# Designing a minibinder for a Clostridium PqqD family chaperone

The target is a PqqD family chaperone of lasso peptide biosynthesis from Clostridium, or possibly one domain of it.

Target sequence: MVSKLISLDSIVSQKEDVDVTELNKEKIMMDLDKGKYFMLNETGSAIWDTINEPKSVSEIIESIIKEYDIDRETCESTVLEYLEKLRHEEIVFIN

Starting 88-residue minibinder: QNNHKPIEELNKDYSEEQHKAIARIFKKTKKKVLKLKKEKGLSKEEIAEKVKKYMLEDFAKAKELGIPVSDVEQSIAIFILVLVIINQ

Predicted starting complex, target first:
Amino acid sequence: MVSKLISLDSIVSQKEDVDVTELNKEKIMMDLDKGKYFMLNETGSAIWDTINEPKSVSEIIESIIKEYDIDRETCESTVLEYLEKLRHEEIVFIN
Amino acid sequence: QNNHKPIEELNKDYSEEQHKAIARIFKKTKKKVLKLKKEKGLSKEEIAEKVKKYMLEDFAKAKELGIPVSDVEQSIAIFILVLVIINQ
Repeated sequence: MVSKLISLDSIVSQKEDVDVTELNKEKIMMDLDKGKYFMLNETGSAIWDTINEPKSVSEIIESIIKEYDIDRETCESTVLEYLEKLRHEEIVFIN
Repeated sequence: QNNHKPIEELNKDYSEEQHKAIARIFKKTKKKVLKLKKEKGLSKEEIAEKVKKYMLEDFAKAKELGIPVSDVEQSIAIFILVLVIINQ
């Protein structure tokens, strides 16, 4: 699949049937369908927590900026980069 | 170590059959232990004991069927499921 670029208007949703637990502000995740488990770092965990229901990338960015002292340009590039990696592992879906 | 990677797969060197066996074993044990927890109540120690017992039994059966999972990976899967159930 030639990658479709993720944009600010893209809608992000979490994969269902993923078990999540926390260890020291990071997450350990188990994809119950695939039998794969992952470590999600602190930044990725923060992004994951914003997606409690389907949200646009812009909504995710706004949620993070409200909670963290980070400039918008840095937040935007970080969120886009991290969402692509989460999509690659198929634990989030982008429409 | 550099924490640059947002997400890292911990068992990526396994085959599709091994991943599916892990998924099946994880789901089966989770269902069993959650049912017992709901019906009887279980301490954290009892959860760990039952998860370990059931998963080790099923990993042994998978090995007999030609789908071995290493002792280290079994321990990791057991640890993850214990935490998942305890932190529910």

The site includes target strands bearing Asp19, Thr21, Met30 and Gly35 through Leu40, loop residues such as Leu32 and Asn41, and helical residues from Tyr82 to Glu89. All structures and binding effects here are model predictions, and experiments might show otherwise.

Every mutation is in the binder, and each design is compared with its parent, the best design so far.

## Ile7Val and Ala23Ser

What happens when a strand residue shrinks and a first-helix residue gains a hydroxyl?

Result: The predicted effect is negative. Val7 stays against target Phe38, Leu40 and Leu86 but loses Ile91. Ser23, replacing a marginal contact, hydrogen-bonds to the target's Leu32 backbone. Poorer hydrophobic filling may outweigh that bond, though neither mutation is tested alone.

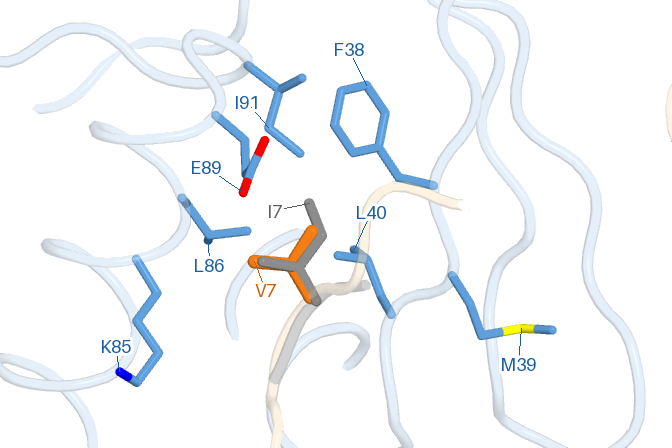
Ile7Val near target Phe38, Leu40 and Ile91, with the old side chain gray, the new one orange and target residues blue. Only one of the repeated predictions is pictured each time, with dashes for its possible hydrogen bonds; the description keeps to bonds found in a majority of the models.

## His19Asp

How does an acid fare beside the target's Lys36?

Result: The design is predicted to bind more weakly. The binder's Asp19 forms a salt bridge with target Lys36 but gives up histidine's packing there and its hydrogen bond to the Gly35 backbone. The charge pair apparently does not repay those losses.

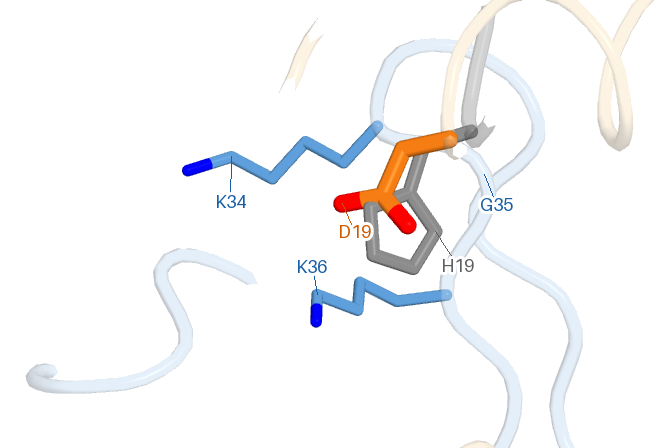
His19Asp near target Gly35 and Lys36.

## Pro6Leu and Ala23Tyr

What do larger side chains do in the opening loop and first helix?

Result: The predicted effect is strongly negative, and the binder cannot be placed reliably. In the parent, Pro6 rests on target Tyr82 and Lys85, while Ala23 lies near Leu32. Lost rigidity or crowding by tyrosine could be responsible.

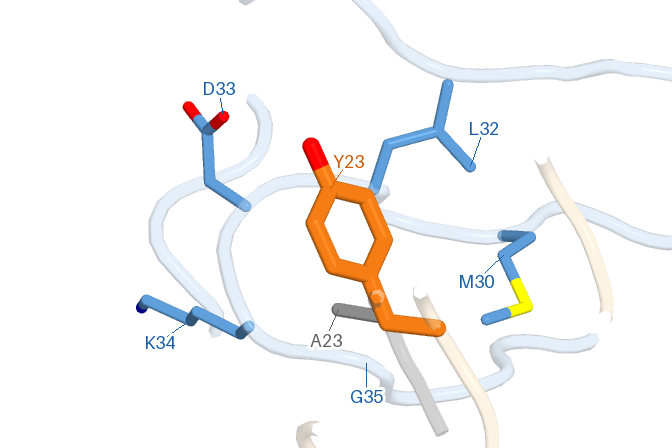
Ala23Tyr near target Met30, Leu32 and Gly35.

## Glu73Arg

What follows a charge reversal in the third helix?

Result: Predicted binding is weaker. Glu73 hydrogen-bonds to target Tyr37, and long, positive arginine may be unable to substitute. The new binding arrangement is too uncertain to confirm this.

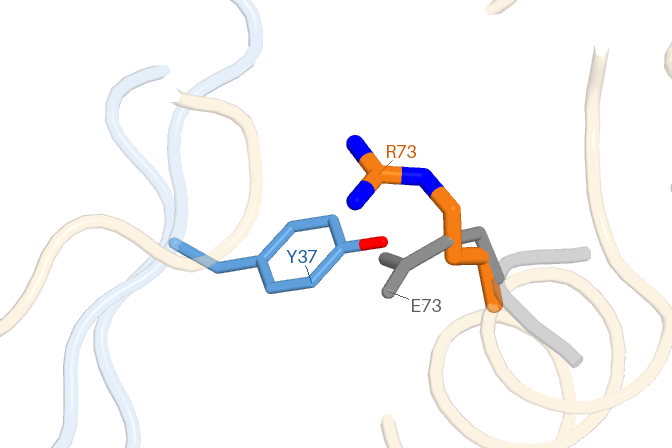
Glu73Arg near target Tyr37, with the variant overlaid on the parent's pose.

## Asn87Tyr

How does an aromatic ring compare with an amide near the binder's end?

Result: This design is predicted to bind more weakly. Asn87 hydrogen-bonds to target Thr21, whereas tyrosine only grazes it, suggesting that the shorter polar group fits better.

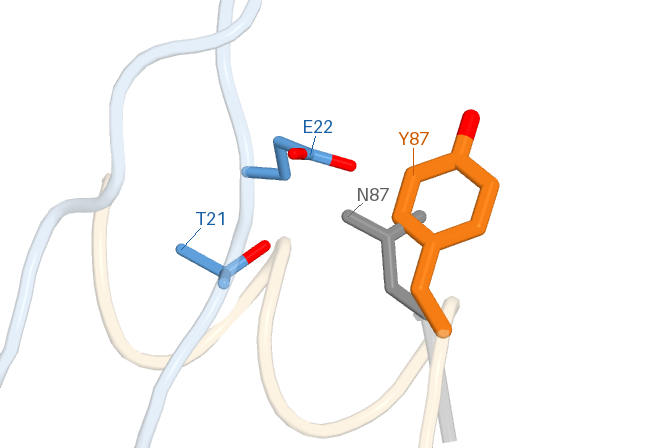
Asn87Tyr near target Thr21 and Glu22.

## Glu9Phe

What comes of removing a negative charge near the target's Glu89?

Result: The predicted effect is neutral. Phe9 removes the like-charge pairing and lies against target Phe38 and Glu89, but loses Lys36, while binder Ile7 loses Glu89 and Ile91. Gains and losses may cancel, and the parent stays.

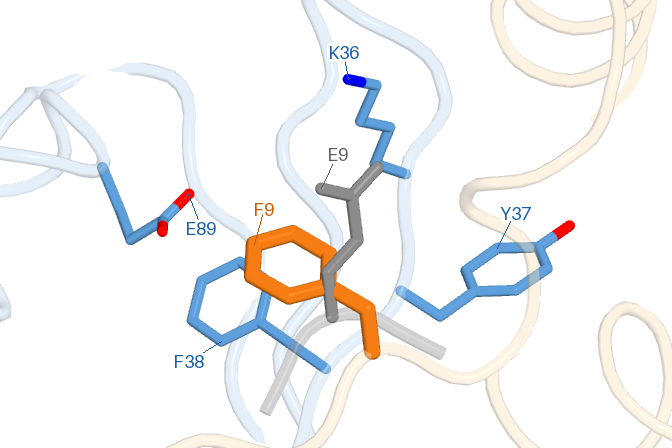
Glu9Phe near target Lys36, Phe38 and Glu89.

## Lys5Tyr and Glu73Asn

What if an opening-loop residue and a third-helix residue both lose their charges?

Result: The design is predicted to bind much more tightly and becomes the parent. Tyr5 keeps the backbone hydrogen bond to target Asn41, while Asn73 only brushes Tyr37, to which glutamate was bonded. These contacts do not explain the gain, and neither mutation can be credited separately.

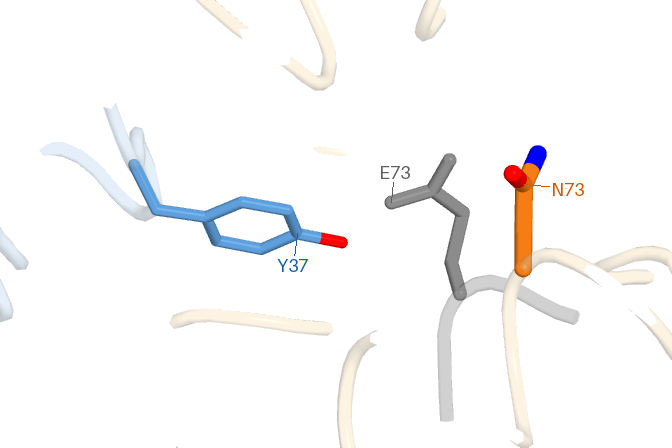
Glu73Asn near target Tyr37.

## Phe26Ser and Leu83Asn

How do small polar residues fare in place of hydrophobic ones in the first and third helices?

Result: The predicted effect is strongly negative. Phe26 covers target Met30 and Leu32, which serine hardly reaches. Asn83 still meets target Thr21, but binder Asn87 loses its bond there. Lost hydrophobic cover is a plausible cause, though the mutations are not separated.

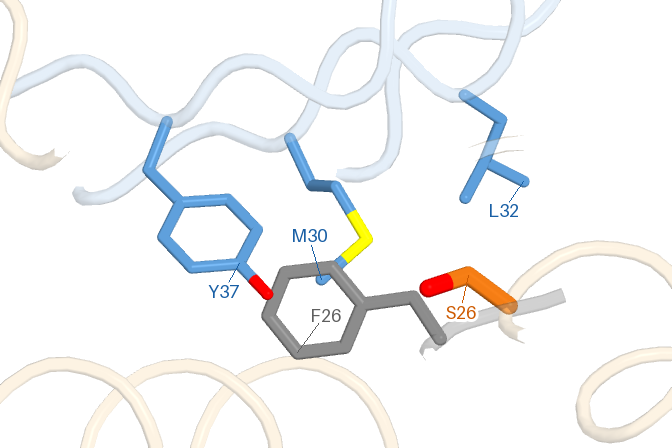
Phe26Ser near target Met30 and Leu32.

## Ala77Val

What does a branched side chain do here in the third helix?

Result: Weaker binding is predicted. Ala77 skims target Tyr37, but valine finds no lasting partner. Binder Ile80 also loses Tyr37, and Asn87 its bond to target Thr21, suggesting that the bulk displaces the helix.

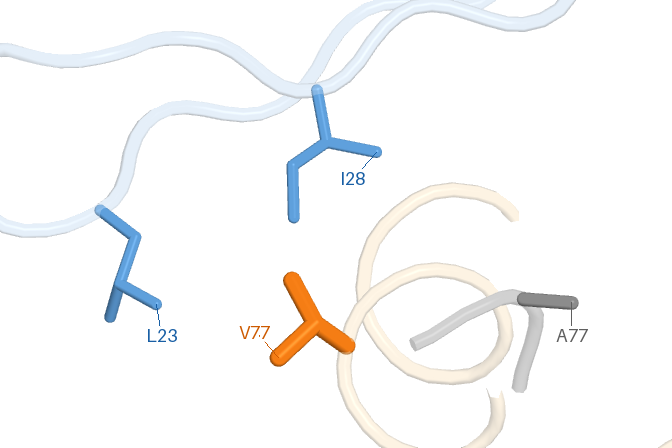
Ala77Val near target Leu23 and Ile28, with the parent overlaid on the new pose.

## Phe26Tyr

What does adding a hydroxyl to this first-helix ring change?

Result: The predicted effect is positive, and Tyr26 is carried forward. The ring still covers target Met30 and Leu32, and the residue now contacts and hydrogen-bonds to target Asp19. Tyrosine seems to suit a greasy patch bordered by an acid.

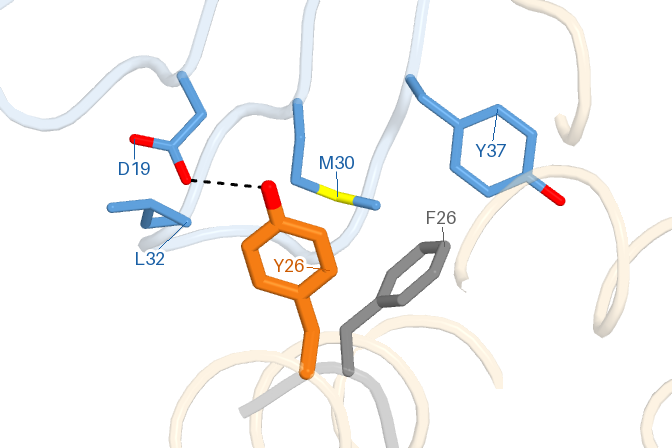
Phe26Tyr near target Asp19, Met30 and Leu32.

## Leu10Gly and Ala23Tyr

What happens when a loop side chain is removed and a helix side chain enlarged?

Result: The design is predicted to bind far more weakly, with no dependable placement. Leu10 normally nestles against target Tyr37, Phe38 and Met39, packing that glycine cannot supply. Tyr23 appears in an earlier large loss too, so crowding may contribute.

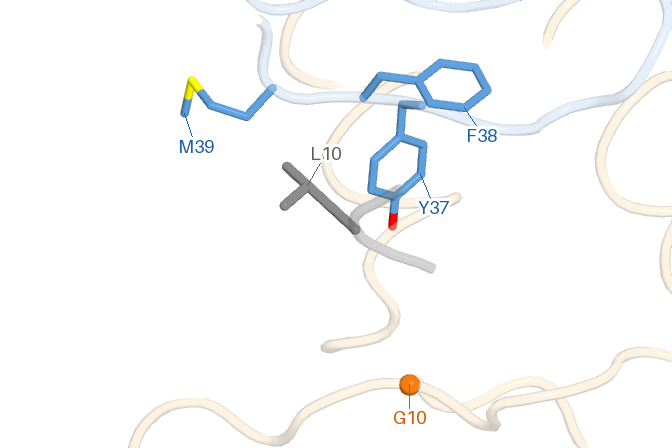
Leu10Gly near target Tyr37, Phe38 and Met39, with the variant overlaid on the parent's pose.

## Gln1Tyr and Asn2Arg

What do an aromatic ring and a positive charge do at the binder's tip?

Result: Predicted binding is essentially unchanged, so the parent stays. Neither position engages the target consistently before or after, which probably explains the indifference.

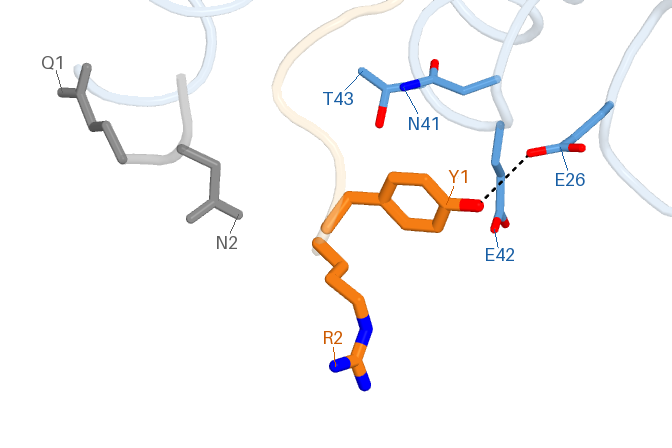
Gln1Tyr and Asn2Arg near target Asn41 and Glu42, with the parent overlaid on the new pose.

## Leu83Phe

How does a ring compare with leucine against the target's Thr21?

Result: The predicted effect is neutral, and Leu83 stays. Both side chains lean on target Thr21, so the extra hydrophobic area appears to add little.

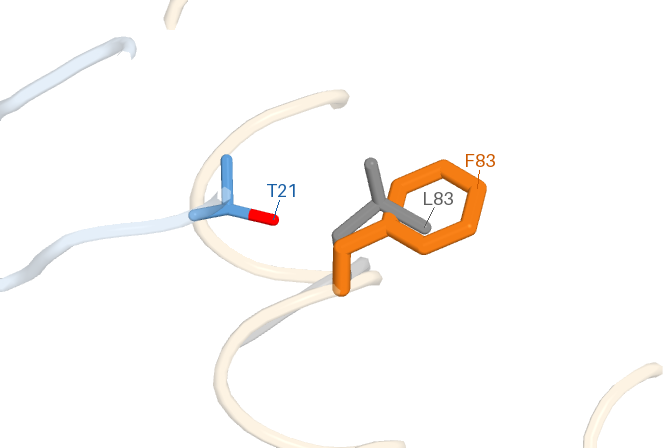
Leu83Phe near target Thr21.

## Ile80Tyr

What follows from placing tyrosine in the middle of the third helix?

Result: Much weaker binding is predicted. Ile80 fits against target Ile28, Met30 and Tyr37, while tyrosine holds none of them. Binder Asn73, which hydrogen-bonds to target Tyr37 in the current parent, loses that link too. The ring is probably too large.

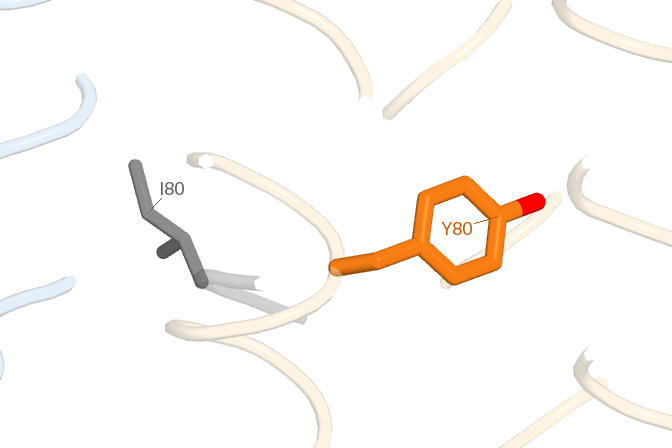
Ile80Tyr, with the parent overlaid on the new pose and no target residue close enough to draw.

## Ala77Arg and Leu83Trp

What do two bulky residues do along the third helix?

Result: The predicted effect is strongly negative. Ala77's light contact with target Met30 and Leu83's contact with Thr21 disappear, as do binder Asn73's bonds to target Tyr37. Binder Ile78 and Leu81 meet the target instead, suggesting a shifted helix that either mutation could cause.

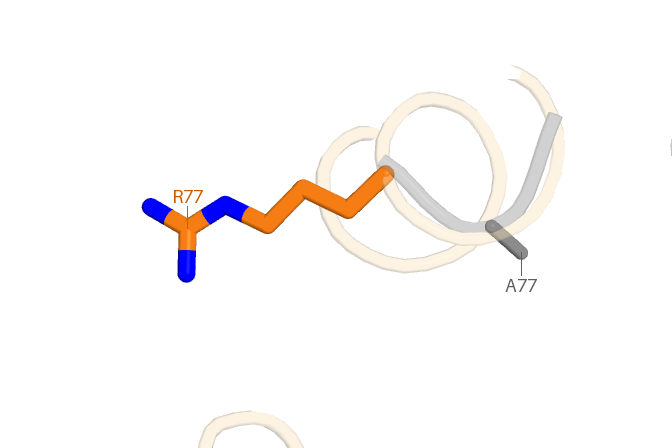
Ala77Arg, with the parent overlaid on the new pose and no target residue close enough to draw.

## Ile7Pro

How does proline behave within the binder's strand?

Result: The design is predicted to bind much more weakly. Pro7 keeps target Phe38, Leu40 and Leu86 but trades Glu89 and Ile91 for Tyr82 and Lys85. Binder Tyr5 and Pro6 lose their backbone bonds to target Asn41, so proline's constrained backbone probably distorts this segment.

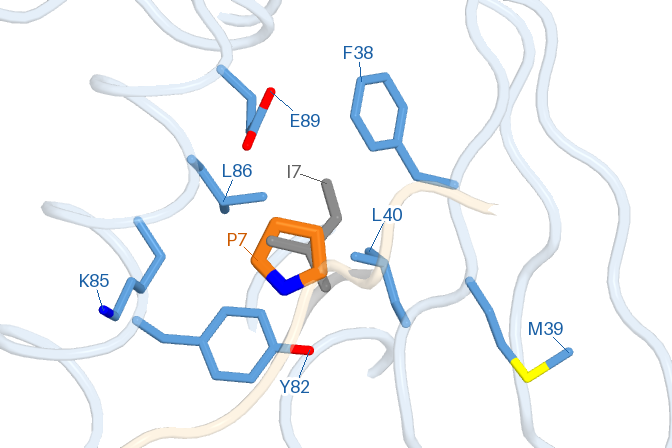
Ile7Pro near target Phe38, Leu40 and Leu86.

## His19Gln and Lys44Asp

What comes of an amide in the first helix and a charge reversal in the second?

Result: The predicted effect is strongly negative. Gln19 retains histidine's contacts with target Gly35 and Lys36, and position 44 stays off the interface. Binder Asn73 loses its bonds to target Tyr37, but the local contacts do not explain why.

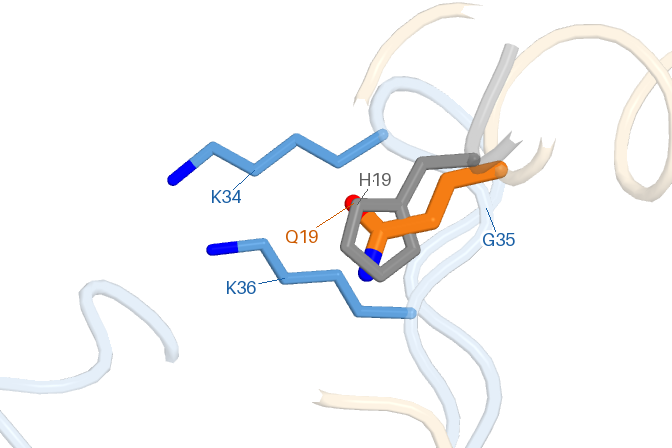
His19Gln near target Gly35 and Lys36.

## Asn73Ser

What if this third-helix polar residue is shortened?

Result: Predicted binding is far weaker. Asn73 rests against target Tyr37 and hydrogen-bonds to it through both backbone and side chain, whereas serine loses contact. Binder Ile80 also loses target Met30. Serine may be too short to hold the helix in place.

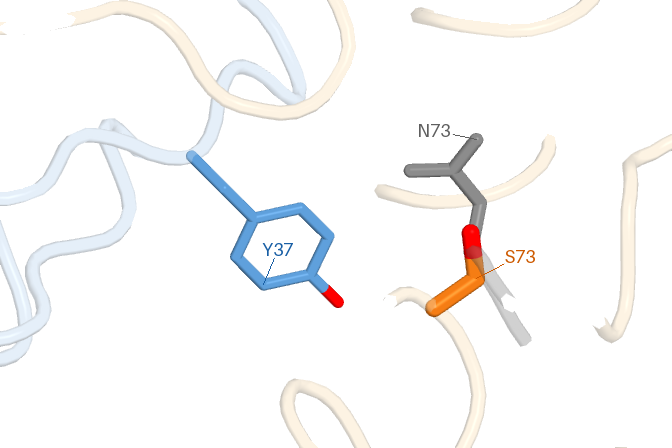
Asn73Ser near target Tyr37.

## Pro6Gly and Asn73Glu

What happens with a more flexible opening loop and glutamate back at position 73?

Result: The predicted effect is negative. Gly6 keeps its backbone bond to target Asn41 and adds one to Tyr82, but loses proline's packing against Tyr82 and Lys85. Glu73 still bonds to target Tyr37, though without asparagine's backbone bond. Either loss could matter.

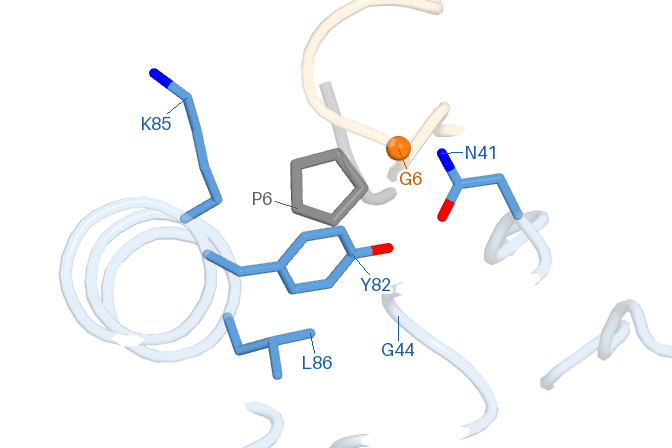
Pro6Gly near target Asn41, Tyr82 and Lys85.

## The final design

The best design carries Lys5Tyr, Phe26Tyr and Glu73Asn. It is predicted to bind much more tightly than the start, with a confidently modelled interface.

Final sequence: QNNHYPIEELNKDYSEEQHKAIARIYKKTKKKVLKLKKEKGLSKEEIAEKVKKYMLEDFAKAKELGIPVSDVNQSIAIFILVLVIINQ

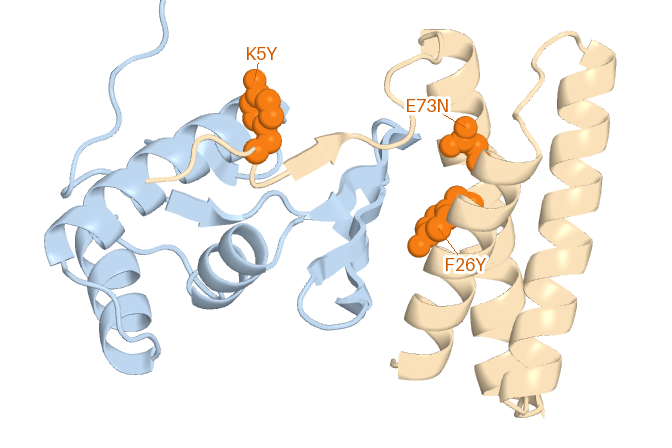
The final complex, with the target pale blue, the binder pale orange and the changed side chains as orange spheres.

## What this target wants

The predictions favor an extended binder segment whose backbone pairs with target Tyr37, Met39 and Asn41. Along it, hydrophobic Ile7 meets target Phe38, Leu40, Leu86 and Ile91, while Pro6 and Leu10 add packing on either side. Tyr5 belongs to the largest gain, but its own share is unknown.

In the binder's first helix, they favor tyrosine at 26, covering target Met30 and Leu32 while bonding to Asp19, and histidine over aspartate at 19. Alanine appears safest at 23, although its replacements are only tested alongside other mutations.

In the third helix, they favor asparagine at 73 against target Tyr37, a small residue at 77, and isoleucine at 80 against target Ile28, Met30 and Tyr37. Position 83 accepts leucine or phenylalanine, and asparagine is preferred to tyrosine at 87.

The predictions argue against proline at binder position 7, serine or arginine at 73, and added bulk at 77 or 80. A new hydrogen bond or salt bridge looks most useful when it preserves the packing already there.